# A nanobody against LptC, substitution by substitution

A glutamine stood out on one strand of the binding site, a polar side chain among leucines, isoleucines and valines, with an amide able to both donate and accept hydrogen bonds. It belonged to the target, the lipopolysaccharide export system protein LptC from *Saccharospirillum*, and the binder was a nanobody. Every structure and binding effect described here was computed, not measured.

Target sequence: MAIWSRRLLWAAALGVLAWVIWWQPVDRERLTTDRLDLPENPPDLYIQQLNQTRFDETGQPVMRTRADTLAYYEADEESLITEPVVNLLNDDPNRSDWRIVSRTATLYNNGDTLFEQDVVVREQTNDMPSVLETEWLKVEQDGAFATTPRPVKLTQGPQIATGVGMDAVLAGDDPVITLKSEVAIRYEADSP

Starting nanobody: EVQLVESGGGLVQAGGSLRLSCAASGSFFRVGSTRWYRQAPGKQRELVASIFSGGITIYVDSVKGRFTISRDNAENTLYLQMNSLKPEDTAVYYCWDLVDDDRYKEYWGQGTQVTVSS

In silico complex, binder last:
Amino acid sequence: MAIWSRRLLWAAALGVLAWVIWWQPVDRERLTTDRLDLPENPPDLYIQQLNQTRFDETGQPVMRTRADTLAYYEADEESLITEPVVNLLNDDPNRSDWRIVSRTATLYNNGDTLFEQDVVVREQTNDMPSVLETEWLKVEQDGAFATTPRPVKLTQGPQIATGVGMDAVLAGDDPVITLKSEVAIRYEADSP
Amino acid sequence: EVQLVESGGGLVQAGGSLRLSCAASGSFFRVGSTRWYRQAPGKQRELVASIFSGGITIYVDSVKGRFTISRDNAENTLYLQMNSLKPEDTAVYYCWDLVDDDRYKEYWGQGTQVTVSS
């Protein structure tokens, strides 16, 4: 009686373990199989349908990244990301969450990220969101600093600021923007 | 109706500091950005800094790290803190606001002179 019931307990434990192992490999294989297109320059690691959450040392989520593909190149220690959607999360009630989208991004080994082509940075938790548009944006210092040499358009409600070249300090409560040249600020007549 | 009155200009030695104030009579800044402009002798009026209603501050490169724009909504006052002043900062400084109504009327202050001696 007791020996037989111990064998049933071990069989149940092995079944649960097999079910957990099955879940993980099948999910990965399905994602990979549905997308058989490989990059022209073969990467060392290739991920399709990326969905990643990064946590800080206290266990709070600080960033969510979705993308169509991630290709890691070990020789350069860089990842090329297509169609990224990056959500920057903040638990400080005085600071907003942000979303960054572009056509591509490059993730460097030091954690810096370069967003390229149709780059849009949008404030998520404000009734009058700030929107930044550019073609090239490098985000450094774990998101505390962003820079571009390219034309930028910054919008908040009816206010529009444009320039060529920008530095943004994001570490404080509100962004501090420096526009390097061709600076203009205007008001859109058709906005309430 | 908004009326803008600048104060705090004057003569200062290079490396010194000044704080400009722009008090608004009537209603405070509601929708748009508020701005500081400057005009040096013989030059066109140029933007110096702006603060948006959402709190974003924008600076031109020539004043980066030296000037700070801020706003006190309770006092309906715009400030420009100017540190590490240089002779090339010599200009008349104007505050500017756009009141959002059916006509989008611009308001300029009278200007305050800032002179930085070497």

Numbering runs sequentially along each chain, not by an antibody scheme; all residues numbered above 118 are the target's.

In the starting model, that glutamine, Gln159, formed hydrogen bonds with Ser33 and Arg35 of the nanobody's first binding loop, CDR1. The backbone of CDR2 paired with the target's at Pro175, Ile177 and Leu179. CDR3 rested against the target's Tyr187, and framework residue Lys64 made a salt bridge with the target's Asp167. Each variant was built on the best design so far, the incumbent, and compared with it.

## Phenylalanine at 31, leucine at 56, phenylalanine at 59

With phenylalanine in place of Val31, leucine in place of Ile56 and phenylalanine in place of Tyr59, the modelled interface improved, and this variant became the incumbent.

Ile56 had lain against the target's Leu154 and Pro175. Leu56 instead met Ser130 and Gln156, hydrogen-bonding to the latter through its backbone. Nearby, the binder's Ser53 and Gly55 gained backbone bonds to Gln159 and Gln156, respectively. Position 31 went from glancing contacts to no steady ones, and position 59 kept its partners. A resettled CDR2 was a plausible explanation, though no single substitution could be credited.

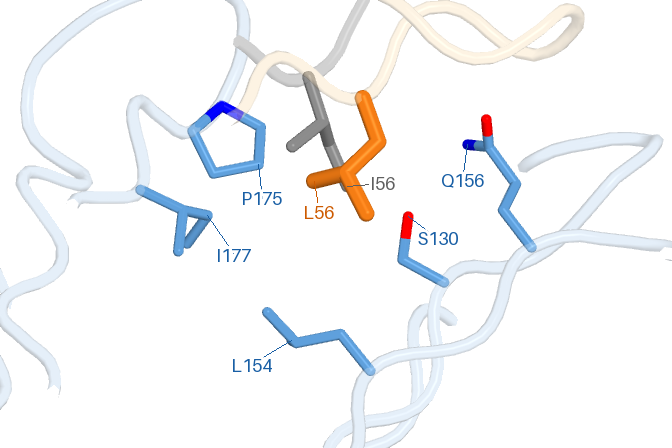
Leucine (orange) in place of Ile56 (gray), with the target's Ser130, Leu154, Gln156 and Pro175 in blue. These views use one predicted model apiece and draw its polar contacts as dashes; a bond that most other predictions lack is treated as absent in the text.

## Tyrosine at 59

Tyrosine in place of Phe59 left predicted binding about the same, and the incumbent stayed. Either ring lay against the target's Val176 while the backbone paired with Ile177 and Leu179. The hydroxyl seemed to matter little, which pointed to position 31, position 56 or both for the earlier gain.

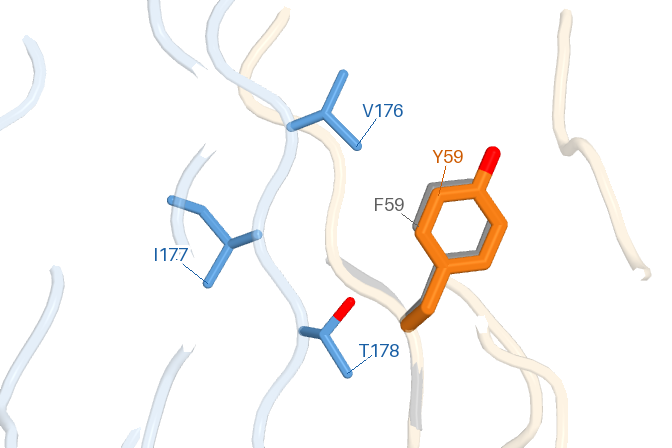
Tyrosine in place of Phe59, beside the target's Val176, Ile177 and Thr178.

## Threonine at 55, tyrosine at 59, leucine at 104

Threonine in place of Gly55, tyrosine in place of Phe59 and leucine in place of Tyr104 were together computed to be strongly unfavorable.

Position 55 traded its backbone bond to the target's Gln156 for contact with Asp174, and the binder's Ser53 and Gly54 also lost their backbone bonds to the glutamines. Position 104 shifted from the target's Ala189 to Tyr187. Since tyrosine at 59 had been neutral alone, suspicion fell on the other two substitutions.

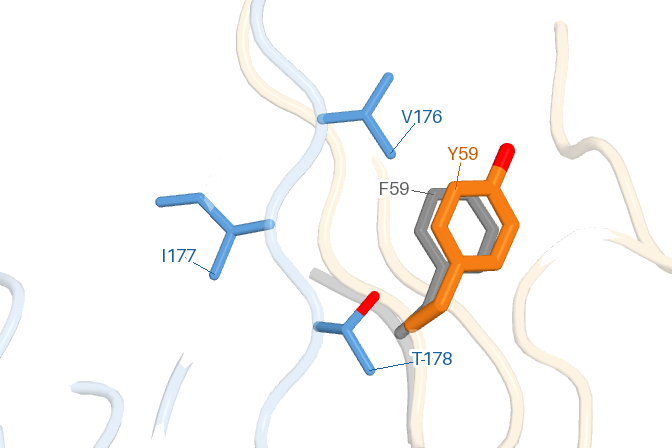
Tyrosine in place of Phe59 in this variant, with the target's Val176, Ile177 and Thr178.

## Threonine at 56

The variant with threonine in place of Leu56 was predicted to bind far more weakly. Leucine had reached the target's Ser130 and Gln156, which the shorter, polar, β-branched threonine might struggle to do. The variant could not be placed reliably on the target, so its contacts were unknown.

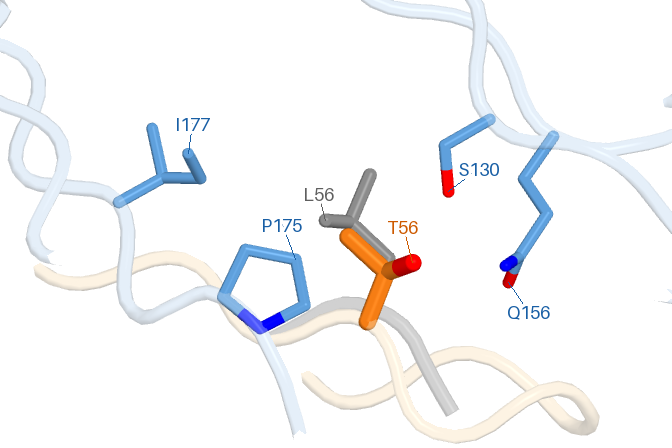
Threonine in place of Leu56, overlaid on the incumbent's pose near the target's Ser130 and Gln156.

## Methionine at 33

The modelled interface deteriorated with methionine in place of Ser33. Methionine still touched the target's Gln159 and Tyr187 and also reached Ile185, but serine's hydrogen bond to Gln159 disappeared, as did the bond from the binder's Leu56 backbone to Gln156. Extra nonpolar contact apparently did not repay the polar losses.

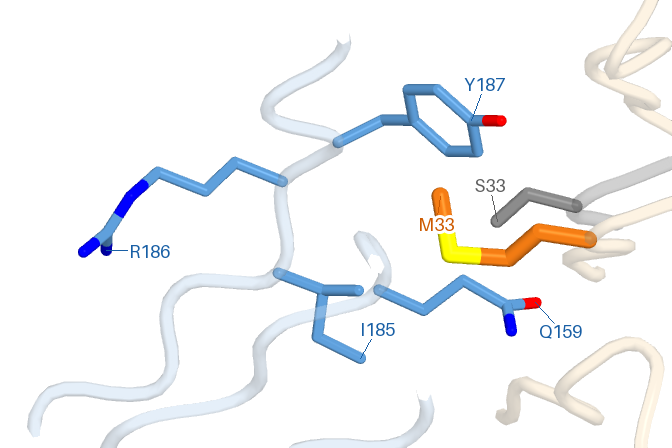
Methionine in place of Ser33, among the target's Gln159, Ile185 and Tyr187.

## Serine at 55

Serine in place of Gly55 was computed to be unfavorable. It only grazed the target's Asp174 and Pro175, and binder positions 53, 54 and 55 all lost their hydrogen bonds to the glutamines, much as in the variant carrying Thr55. Glycine adopts backbone angles that other residues find costly, and this turn probably needed that freedom.

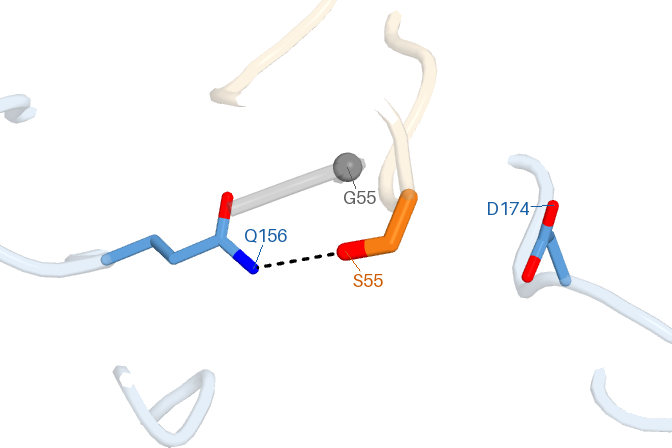
Serine in place of Gly55, near the target's Gln156 and Asp174.

## Alanine at 59

With alanine in place of Phe59, the nanobody was predicted to bind more weakly. Backbone pairing with the target's Ile177 and Leu179 survived, but the contact with Val176 vanished, along with a bond from the binder's Thr57 to Pro175. The ring shared by phenylalanine and tyrosine likely supplied hydrophobic cover that a methyl group could not.

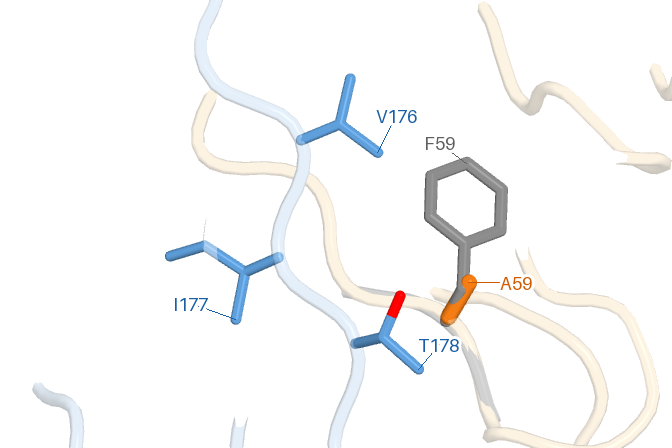
Alanine in place of Phe59, facing the target's Val176, Ile177 and Thr178.

## Aspartate at 53, isoleucine at 55, alanine at 98

This variant combined aspartate in place of Ser53, isoleucine in place of Gly55 and alanine in place of Leu98, and the modelled interface deteriorated sharply.

The original residues had, respectively, bonded to the target's Gln159, bonded to Gln156 and leaned on Tyr187. No trustworthy binding geometry emerged for their replacements. Bulky isoleucine in the glycine turn was a reasonable suspect, but its effect was not isolated.

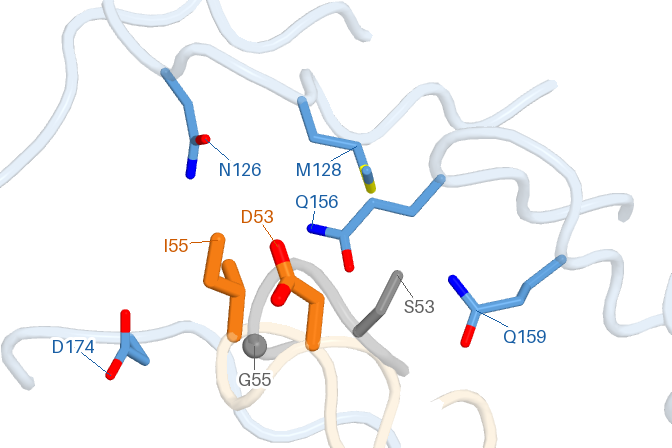
Aspartate in place of Ser53 and isoleucine in place of Gly55, overlaid on the incumbent's pose by the target's Met128, Gln156, Gln159 and Asp174.

## Asparagine at 33 and 51, tyrosine at 53

Asparagine in place of Ser33, asparagine in place of Ile51 and tyrosine in place of Ser53 made a combination computed to be unfavorable.

Asn33 touched the target's Gln159 without serine's hydrogen bond, and Asn51 made no lasting contact. Tyr53 left Gln159 for Met128 and Gln156, bonding to the latter through its backbone, while binder residues 54 to 56 lost their own bonds to it. New interactions, including a bond from the binder's Arg35 to Gln159, seemingly failed to compensate.

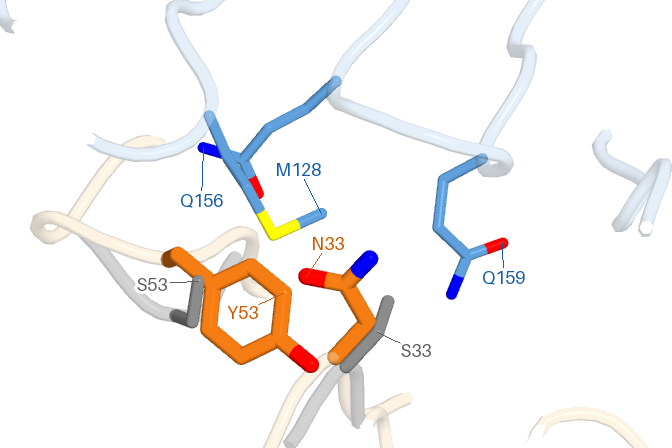
Tyrosine in place of Ser53 and asparagine in place of Ser33, with the incumbent overlaid on the new pose beside the target's Met128, Gln156 and Gln159.

## Arginine at 50

Arginine in place of Ser50 gave a nanobody predicted to bind much more weakly. Serine had only brushed the target's Ile185, so there was little contact to lose. More likely, a long, charged side chain did not fit beside this hydrophobic patch, though there was no dependable model of the complex to confirm it.

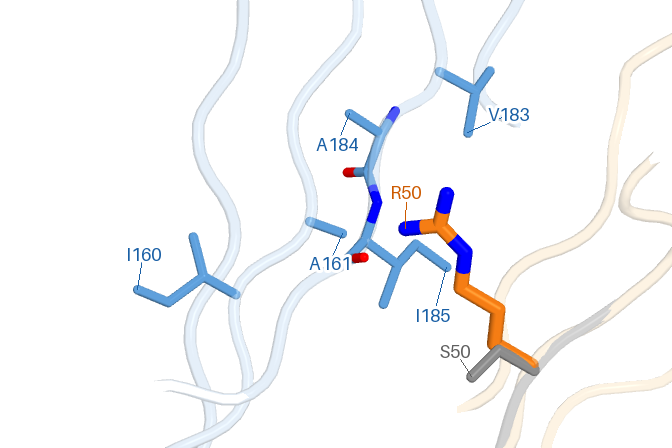
Arginine in place of Ser50, overlaid on the incumbent's pose near the target's Ile160, Ala161, Val183 and Ile185.

## Valine at 58

With valine in place of Ile58, the modelled interface deteriorated. Both residues touched the target's Leu179; elsewhere, the binder's Val60 gained contact with Val183 and its Tyr104 lost Ala189. These contacts did not clearly explain the result, though valine, one carbon smaller, may have filled the space less snugly.

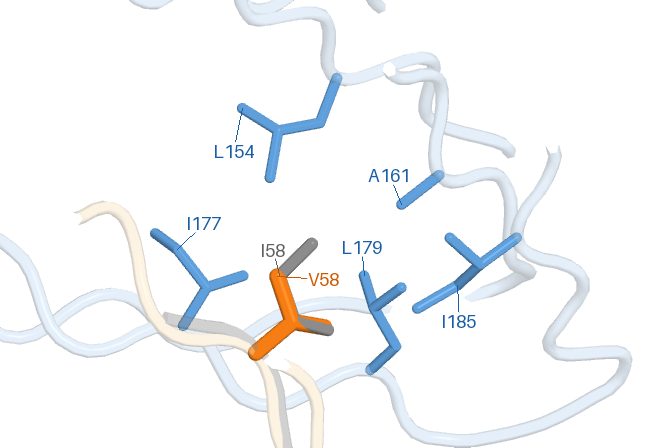
Valine in place of Ile58, among the target's Leu154, Ile177, Leu179 and Ile185.

## Isoleucine at 52

Isoleucine in place of Phe52 was computed to be highly unfavorable. The ring had spanned the target's Gln156, Gln159, Ile160 and Ile185, and without it no convincing bound arrangement was found. Because isoleucine is also hydrophobic, the ring's reach and flat shape were probably what counted.

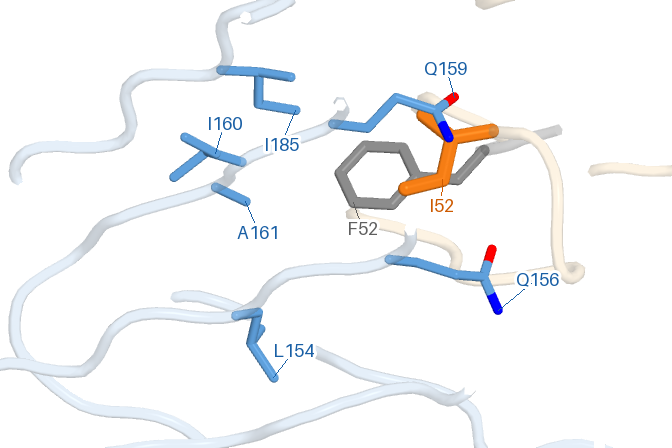
Isoleucine in place of Phe52, overlaid on the incumbent's pose amid the target's Gln156, Gln159, Ile160 and Ile185.

## Serine at 29, tyrosine at 59, alanine at 98

Serine in place of Phe29, tyrosine in place of Phe59 and alanine in place of Leu98 left predicted binding essentially unchanged, and none was carried forward.

Position 29 had no stable target contact before or after, and position 59 kept its partners. Ala98 gave up leucine's contact with the target's Tyr187, suggesting that it was dispensable, unless another substitution masked the cost.

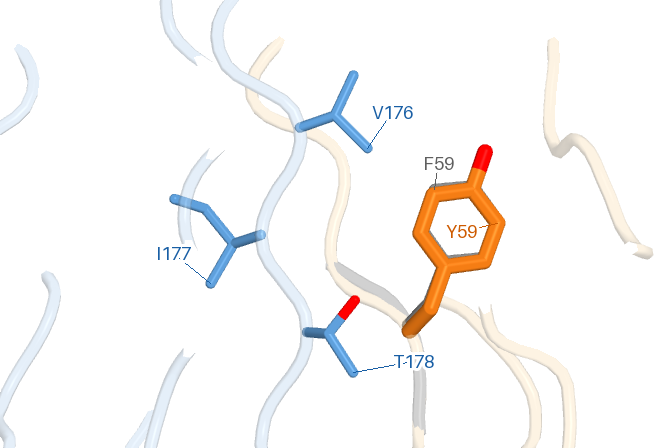
Tyrosine in place of Phe59 in this combination, alongside the target's Val176, Ile177 and Thr178.

## Threonine at 51

Predicted binding held about level with threonine in place of Ile51, so the incumbent remained. Isoleucine had scarcely reached the target's Gln159, and threonine had no regular partner, consistent with a peripheral side chain. The binder's Arg35, Leu56 and Thr57 lost hydrogen bonds while its Ile58 gained contact with Leu154, a reminder that lost bonds did not always mean a poorer prediction.

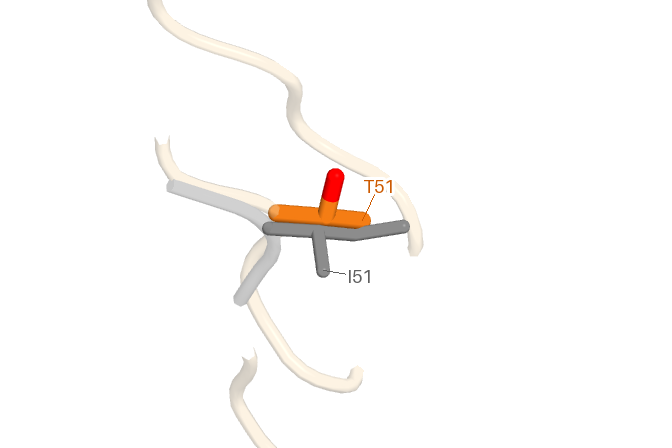
Threonine in place of Ile51, with no target residue near enough to be drawn.

## Aspartate at 33

With aspartate in place of Ser33, the nanobody was predicted to bind more tightly and became the incumbent. Aspartate lost serine's contact with the target's Tyr187 but kept the hydrogen bond to Gln159, which neither methionine nor asparagine had done. A carboxylate is a strong acceptor for a glutamine's amide, so a better hydrogen bond may have been responsible; the contacts alone did not establish this.

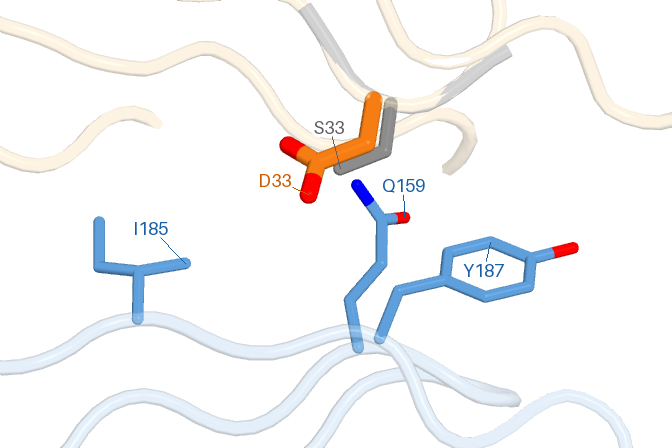
Aspartate in place of Ser33, with the target's Gln159, Ile185 and Tyr187.

## The resulting design

The best design carried phenylalanine in place of Val31, aspartate in place of Ser33, leucine in place of Ile56 and phenylalanine in place of Tyr59. It was predicted to bind far more tightly than the starting nanobody, and its interface was modelled with confidence.

Final sequence: EVQLVESGGGLVQAGGSLRLSCAASGSFFRFGDTRWYRQAPGKQRELVASIFSGGLTIFVDSVKGRFTISRDNAENTLYLQMNSLKPEDTAVYYCWDLVDDDRYKEYWGQGTQVTVSS

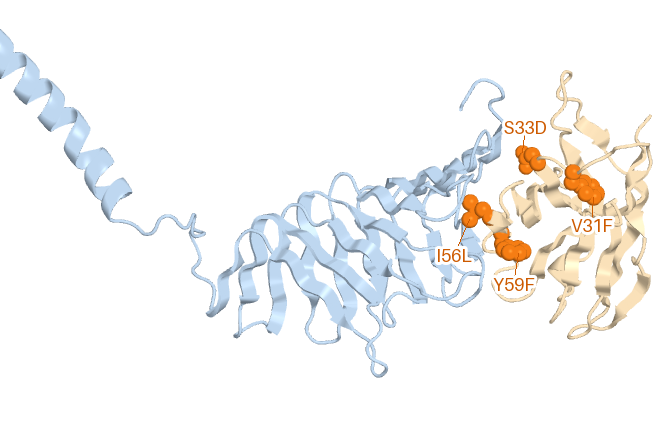
The whole final complex, with the target pale blue, the nanobody pale orange and the substituted side chains as orange spheres.

## What LptC wanted from a binder

The predictions favored a binder that engaged both target glutamines, Gln156 and Gln159, while pairing backbones at Ile177 and Leu179. Around the glutamines, that meant aspartate at binder position 33, an aromatic ring at 52, glycine at 55 and leucine at 56, with Ser53 adding hydrogen bonds. Along the paired strand, it meant isoleucine over valine at 58, and phenylalanine or tyrosine at 59 to cover the target's Val176.

Binder positions 29, 51 and 98 appeared more forgiving. The predictions argued against methionine at 33, arginine at 50, any of the side chains tried at 55, and smaller replacements for the hydrophobic residues at 52, 56, 58 and 59.